The nanobody in this design covers a largely hydrophobic patch on a DUF3565 domain-containing protein from Hyphomicrobiales, along with a neighbouring acidic stretch and part of the protein's tail.

Target sequence: MWRLVVEAPFEEDIELAVIDDEGIHALIFPCQRLSGGWANALTGEMLEVHPTHWRAWKMQRCDACDLH

Starting nanobody: QVQLVESGGGSVQAGGSLRLSCAASGYTADISLLGWFRQAPGKEREGVAALLRGSGPLYYADSVKGRFTVSLDNAKNTVYLQMNSLKPEDTALYYCAAAKVRPGSSRSYTVSIYWGQGTQVTVSA

Modelled complex:
């Protein structure tokens, strides 16, 4: 399930969220933990985000499903 | 900001098809990812399908691969989900979501996530 962000693994596709009194506010793309912070796993771009929780990314890329 | 409005939900029998639409309006220029998520009663919200605007990998949940197709009409700022070979297990509230990504501090990007209100899909046996 959702785990505290301090426990997040490095170099794995993960889901990041802020969980607060209003609910779960998750990013909708896979992310990775790097030494400098958090990156968008799809683009490599570093993100200016302050997540509280993580979990494993469940969706899988589909090479044959690329937009034409 | 950005508003997302889903439509196209309804009731169908197993084996049927539905096409969901999600119209994006407002300040849409920096939206880079659009996708579909769903939540069935008693379950957590799960990702269904997503695409990157312009280019990039598509992804689908394993349970919908080969049956669902996500697509984008840039001129209408509308993302679609074509759902074929529907099963009772596909019954859920389907949400459209969009990520807006803009430059932040040096070499980083800010992210804003927008959600629609959802459209119900019910598949009877």
């Amino acid at each position: 399930m959702w785990r505290l962000v301090v426990e997040a693994p490095f170099e794995e596709d993960i889901e990041l969220a802020v969980i607060d009194d209003e609910g779960i506010h998750a990013l909708i793309f896979p992310c990775q933990r790097l030494s400098g912070g958090w990156a968008n796993a799809l683009t490599g771009e570093m993100l200016e985000v302050h997540p509280t929780h993580w979990r494993a990314w469940k969706m899988q890329r589909c090479d044959a499903c690329d937009l034409h | 900001q950005v508003q997302l409005v889903e439509s196209g939900g309804g009731s169908v029998q197993a084996g049927g098809s539905l096409r969901l639409s999600c119209a994006a309006s407002g300040y849409t220029a920096d939206i880079s990812l659009l996708g579909w998520f769903r939540q069935a009663p008693g379950k957590e919200r799960e990702g269904v399908a997503a695409l990157l605007r312009g280019s990039g990998p598509l992804y689908y949940a394993d349970s919908v691969k080969g049956r669902f197709t996500v697509s984008l009409d840039n001129a209408k700022n509308t993302v679609y989900l074509q759902m074929n070979s529907l099963k009772p297990e596909d019954t859920a509230l389907y949400y459209c979501a969009a990520a807006k990504v803009r430059p932040g501090s040096s070499r980083s990007y800010t992210v804003s996530i927008y959600w629609g209100q959802g459209t119900q899909v019910t598949v009877s046996a």

Numbering runs sequentially along each chain, without an antibody scheme. At the start, the binder's CDR1, CDR3 and framework surround target I28, CDR3 also follows target E45 to E48, and CDR2 reaches target L42 and the tail. All structures and outcomes here are computed, so each verdict reflects a modelled interface and no experiment.

We begin in CDR3 with Y109→H/T110→V. Binder Y109 lies against target E45 and makes backbone hydrogen bonds with M46 and E48, while binder T110 rests on E48. The pair leaves predicted binding essentially unchanged and is not kept. Both replacements preserve those contacts and the histidine adds a hydrogen bond to the M46 backbone, though binder S108 loses touch with M46. Main-chain pairing probably matters more here than these particular side chains.

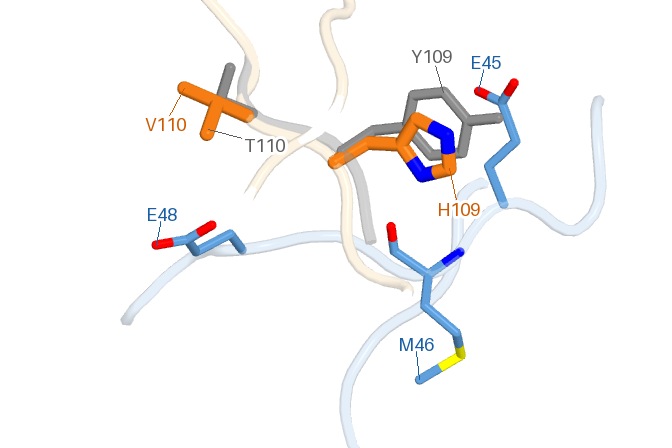
Y109→H/T110→V beside target E45, M46 and E48, with old side chains gray, new ones orange and target residues blue. Only one of the repeated predictions is pictured each time, with dashes for its possible hydrogen bonds; the discussion ignores those that don't recur across predictions.

L52→F changes a CDR2 leucine that leans on target L42. Relative to the running best, the variant improves predicted binding, and it is carried forward. The phenylalanine keeps L42 and also reaches target F29, although binder Y59 lets go of P30. A broad aromatic ring plausibly covers this hydrophobic patch more fully than leucine can.

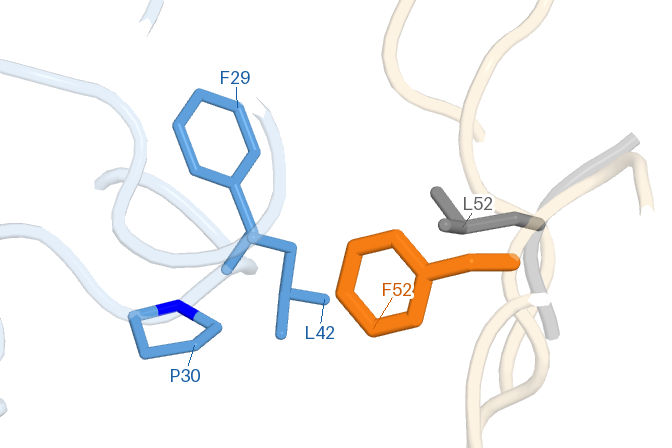
L52→F with target F29, P30 and L42.

T110→K revisits the CDR3 threonine resting on target E48. Predicted affinity stays about as it is, so threonine remains. Lysine lies against E48 without forming a salt bridge, and binder Y60 loses contact with target C62. Placing opposite charges side by side does not guarantee that they pair.

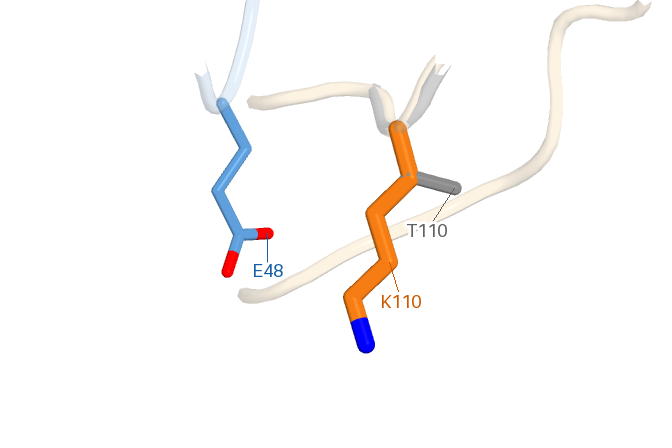
T110→K next to target E48.

L58→F/A99→P alters two loops. In CDR2, L58 shares a backbone hydrogen bond with target C62 and touches C65 and L67; in CDR3, A99 sits against target I28 and F29. The predicted effect is much weaker binding, and the pair is discarded. The complex can no longer be modelled with confidence, so there are no new contacts to read. Proline could distort CDR3 or the ring could crowd the tail, but neither mutation is isolated.

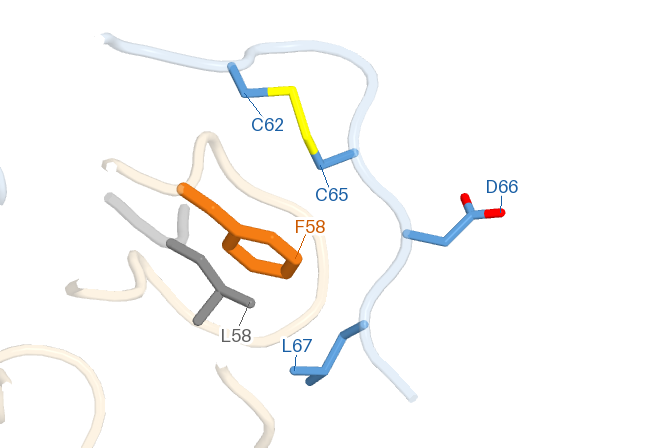
L58→F near target C62, C65, D66 and L67.

Y59→P replaces a CDR2 tyrosine that spans target L42, W57, M59, Q60 and R61. In this variant, predicted recognition of the target is far poorer than in the running best, and tyrosine stays. Again no reliable arrangement emerges. Proline removes a large contact surface and constrains the backbone beside L58's hydrogen bond, either of which might explain the loss.

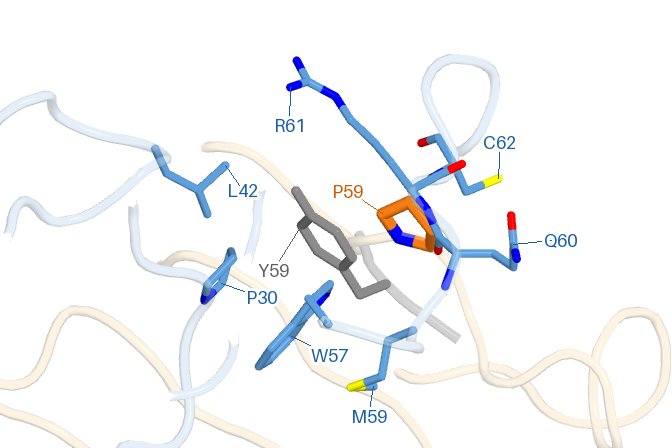
Y59→P laid onto the earlier design's pose, with target P30, L42, W57 and M59 to C62.

P57→I changes a CDR2 proline touching target L42 and R61. Given this mutation, the binder is expected to bind no differently, and it is not adopted here. Isoleucine holds the same partners, while binder F52 gains contact with target P30. The site appears to accept either nonpolar residue.

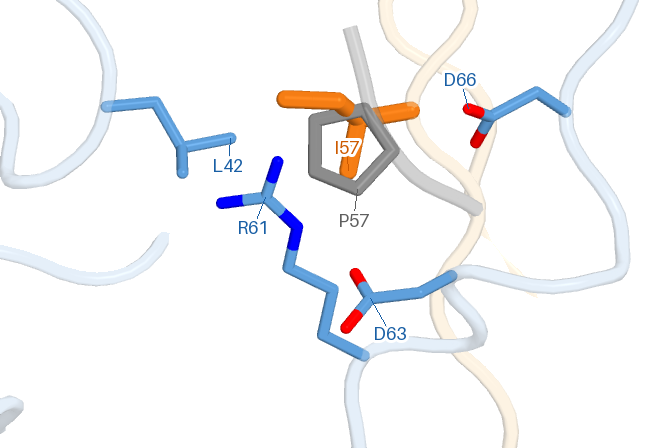
P57→I among target L42, R61, D63 and D66.

R107→K concerns a CDR3 arginine that only grazes target M46. The swap leaves predicted binding about where it was and is set aside. Lysine has no consistent partner on the target, suggesting that this position contributes little to the interface.

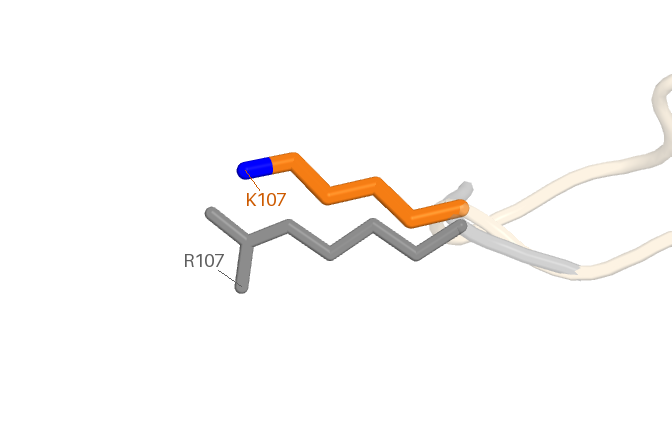
R107→K, with no target residue close enough to draw.

F52→V changes the CDR2 ring that covers target F29 and L42. Against the running best, the variant reduces predicted binding, so phenylalanine stays. Valine scarcely reaches L42 and misses F29, and binder L33 loses F29 too. Together with the earlier leucine, this suggests that position 52 needs reach as well as hydrophobicity.

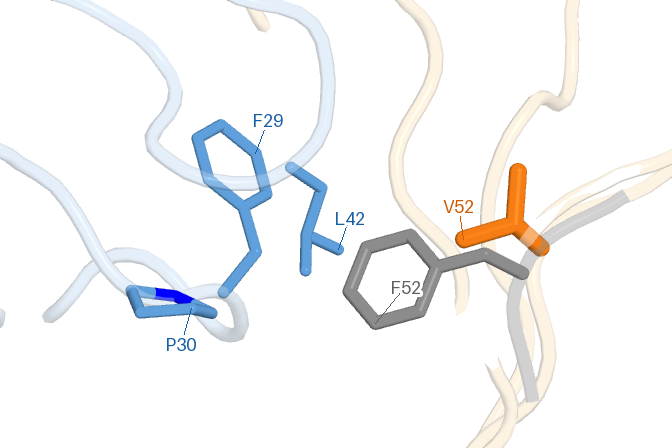
F52→V with target F29, P30 and L42.

L58→G removes the CDR2 side chain lying on target C65 and L67, at a residue whose backbone bonds to C62. Predicted affinity holds roughly steady, and leucine is retained. Glycine keeps the C62 bond and adds a backbone hydrogen bond to target D66; binder P57 gains target D63 while Y59 loses W57. The leucine side chain seems dispensable, perhaps because new contacts compensate.

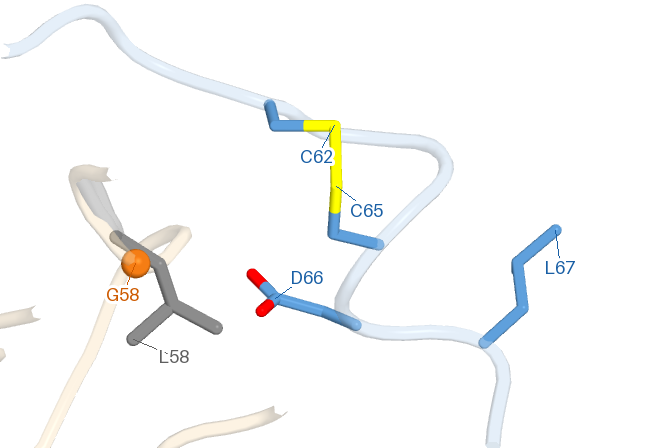
L58→G beside target C62, C65, D66 and L67.

A99→N/S108→R changes two CDR3 residues, the alanine on target I28 and F29 and a serine touching target M46. Binding is expected to get weaker, and neither is kept. Asparagine retains the alanine's partners, while arginine spreads over M46, L47 and E48 and hydrogen-bonds to the backbone of target G36. Binder Y60 loses target C62. A polar amide against hydrophobic residues may cost more than the added contacts return, though the arginine could also be responsible.

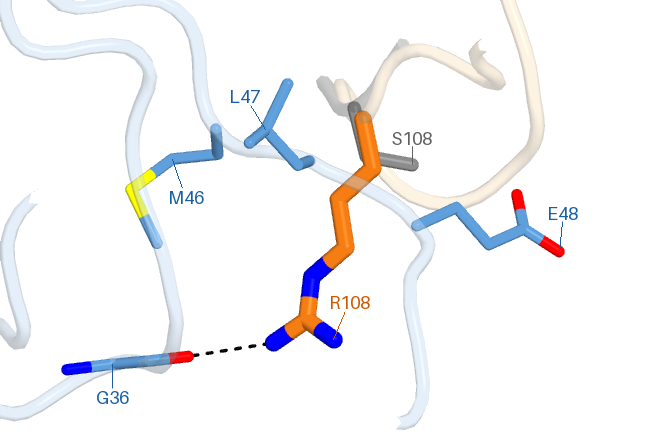
S108→R with target G36, M46, L47 and E48.

G54→I/Y109→R combines a CDR2 glycine that brushes target L67 with the CDR3 tyrosine that touches E45 and pairs with the M46 and E48 backbone. Modelled recognition is poorer than in the running best, and the pair is dropped. Arginine keeps those contacts and adds a salt bridge to E45, but isoleucine finds no stable partner. Binder Y59 and Y60 lose target W57 and C62, respectively. Replacing a flexible glycine may disturb CDR2, although this step cannot separate the two effects.

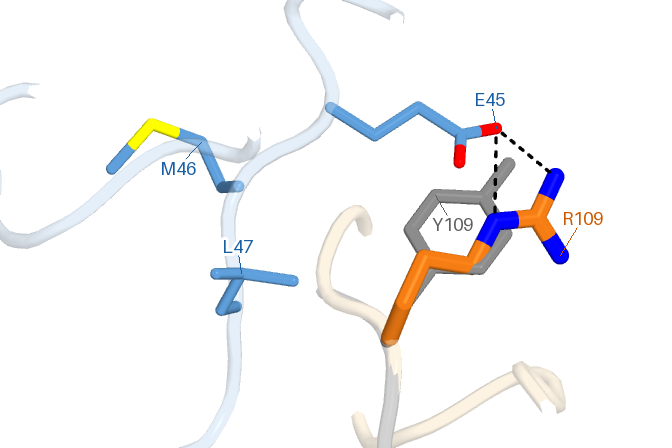
Y109→R beside target E45, M46 and L47.

S105→K changes a CDR3 serine that hydrogen-bonds to target E48 through both backbone and side chain. With lysine, the binder is predicted to bind about as well as before, so serine stays. The backbone bond survives, and the side chain now simply rests on E48. As at position 110, no salt bridge forms.

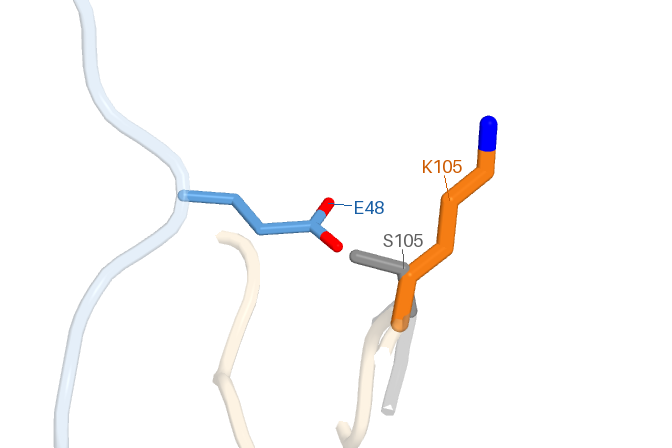
S105→K next to target E48.

G104→S adds a hydroxyl-bearing side chain to a CDR3 glycine at the fringe of target E48. It leaves predicted binding much the same and is not retained. The new serine hydrogen-bonds to E48, but binder S105 loses its own bonds to that residue, and Y60 loses target C62. This looks like an exchange of donors with no net benefit.

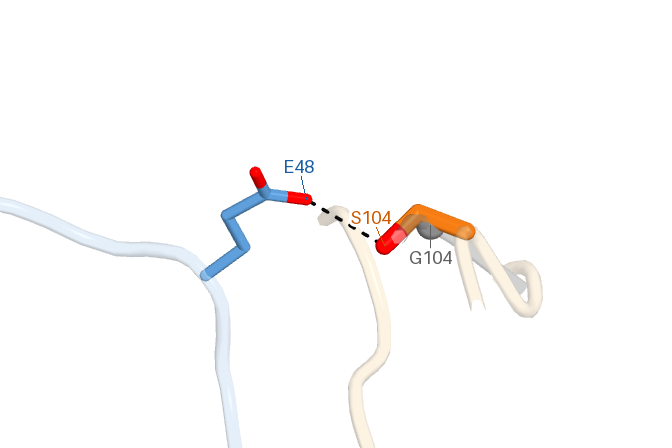
G104→S next to target E48.

I113→L swaps isomers at a CDR3 position lying on target L27 and I28. Compared with the running best, it reduces predicted binding, and isoleucine stays. Leucine touches the same residues, so the contacts do not explain the result. One possibility is that the site prefers a side chain branched at the beta carbon, close to the backbone.

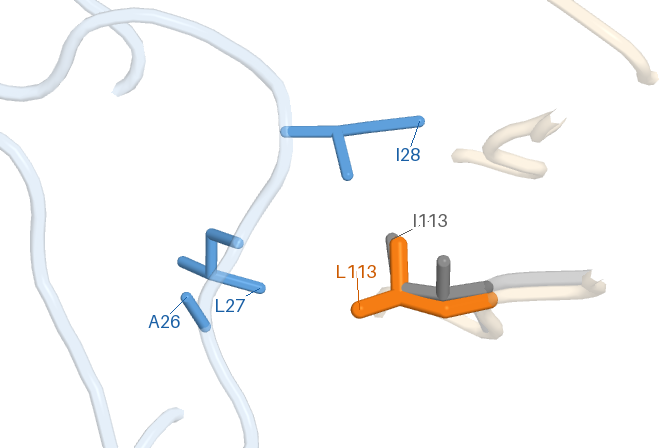
I113→L with target A26, L27 and I28.

L33→V shortens a CDR1 side chain that meets target I28 and F29. Predicted affinity improves, and the variant becomes the running best. Valine keeps both partners, and binder F52 gains target P30. The smaller residue may give the phenylalanine room to settle onto the patch.

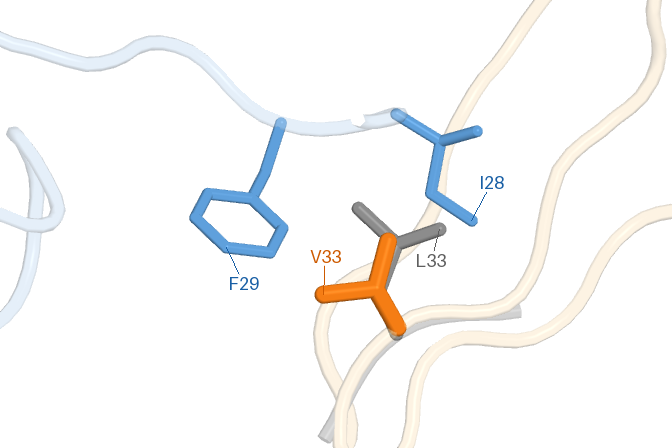
L33→V against target I28 and F29.

P57→I now returns on the design carrying V33, where the proline still touches target L42 and R61. The predicted effect is stronger binding, and the mutation is carried forward. Isoleucine keeps those partners, and binder A50 comes into contact with target M59. Since this swap was neutral alongside L33, its value seems to depend on the surrounding packing, though the contacts do not show how.

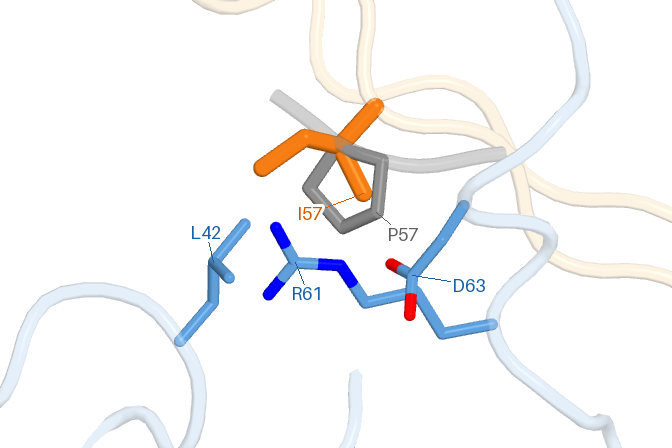
P57→I with target L42, R61 and D63.

S108→L/I113→V changes the CDR3 serine that now touches target M46 and E48 and hydrogen-bonds to the latter, along with the isoleucine on target L27 and I28. Predicted recognition is improved over the running best, and both are kept. Leucine covers M46 and E48 without the hydrogen bond, and valine holds only L27. Binder S105 loses its backbone bond to E48, while framework L72 gains a backbone pairing with target H68. Leucine may suit the methionine, and valine preserves beta branching, but neither can be credited alone.

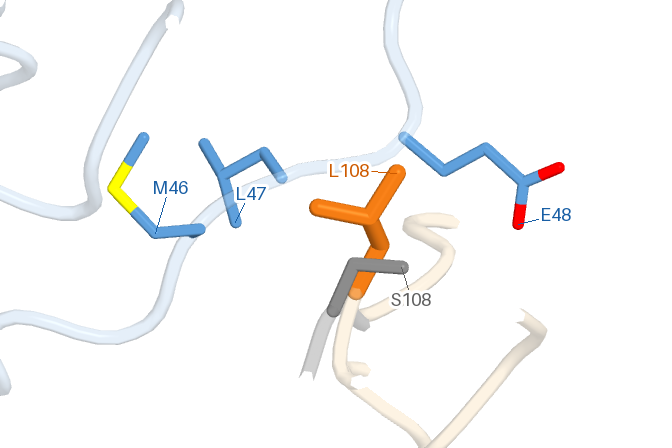
S108→L beside target M46, L47 and E48.

That variant is the best design overall. It carries L33→V/L52→F/P57→I/S108→L/I113→V, has a confidently modelled interface, and is predicted to bind far better than the starting nanobody.

Final nanobody: QVQLVESGGGSVQAGGSLRLSCAASGYTADISVLGWFRQAPGKEREGVAALFRGSGILYYADSVKGRFTVSLDNAKNTVYLQMNSLKPEDTALYYCAAAKVRPGSSRLYTVSVYWGQGTQVTVSA

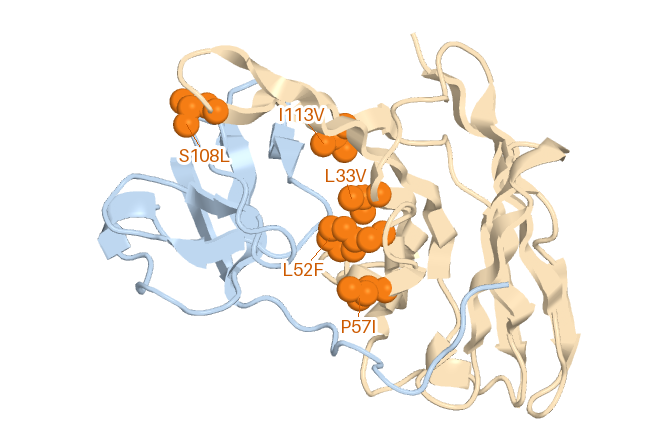
The final complex, with the target pale blue, the binder pale orange and side chains differing from the start shown as orange spheres.

The predictions favor a close nonpolar fit over target L27 to P30 and L42. On the binder, that means an aromatic ring at 52, a compact valine at 33 and, alongside that valine, isoleucine at 57. Tyrosine at 59 carries the interface onward to target W57 through R61. Framework F37 and W115 stay against target I28 throughout, though neither was varied. Position 113 appears to prefer beta branching, and alanine is the safest choice at 99, where both replacements belonged to pairs with weaker predicted binding.

At the edges, the modelled designs rely on backbone pairing of binder 58 with target C62 and binder 109 with target M46 and E48, and they accommodate leucine at 108. The predictions argue against proline at 59, a small residue at 52 and leucine at 113, and, less certainly, against bulk at 54. They give no reason to add positive charge or hydrogen bonds around target E45 and E48, since no variant that did so improved predicted binding.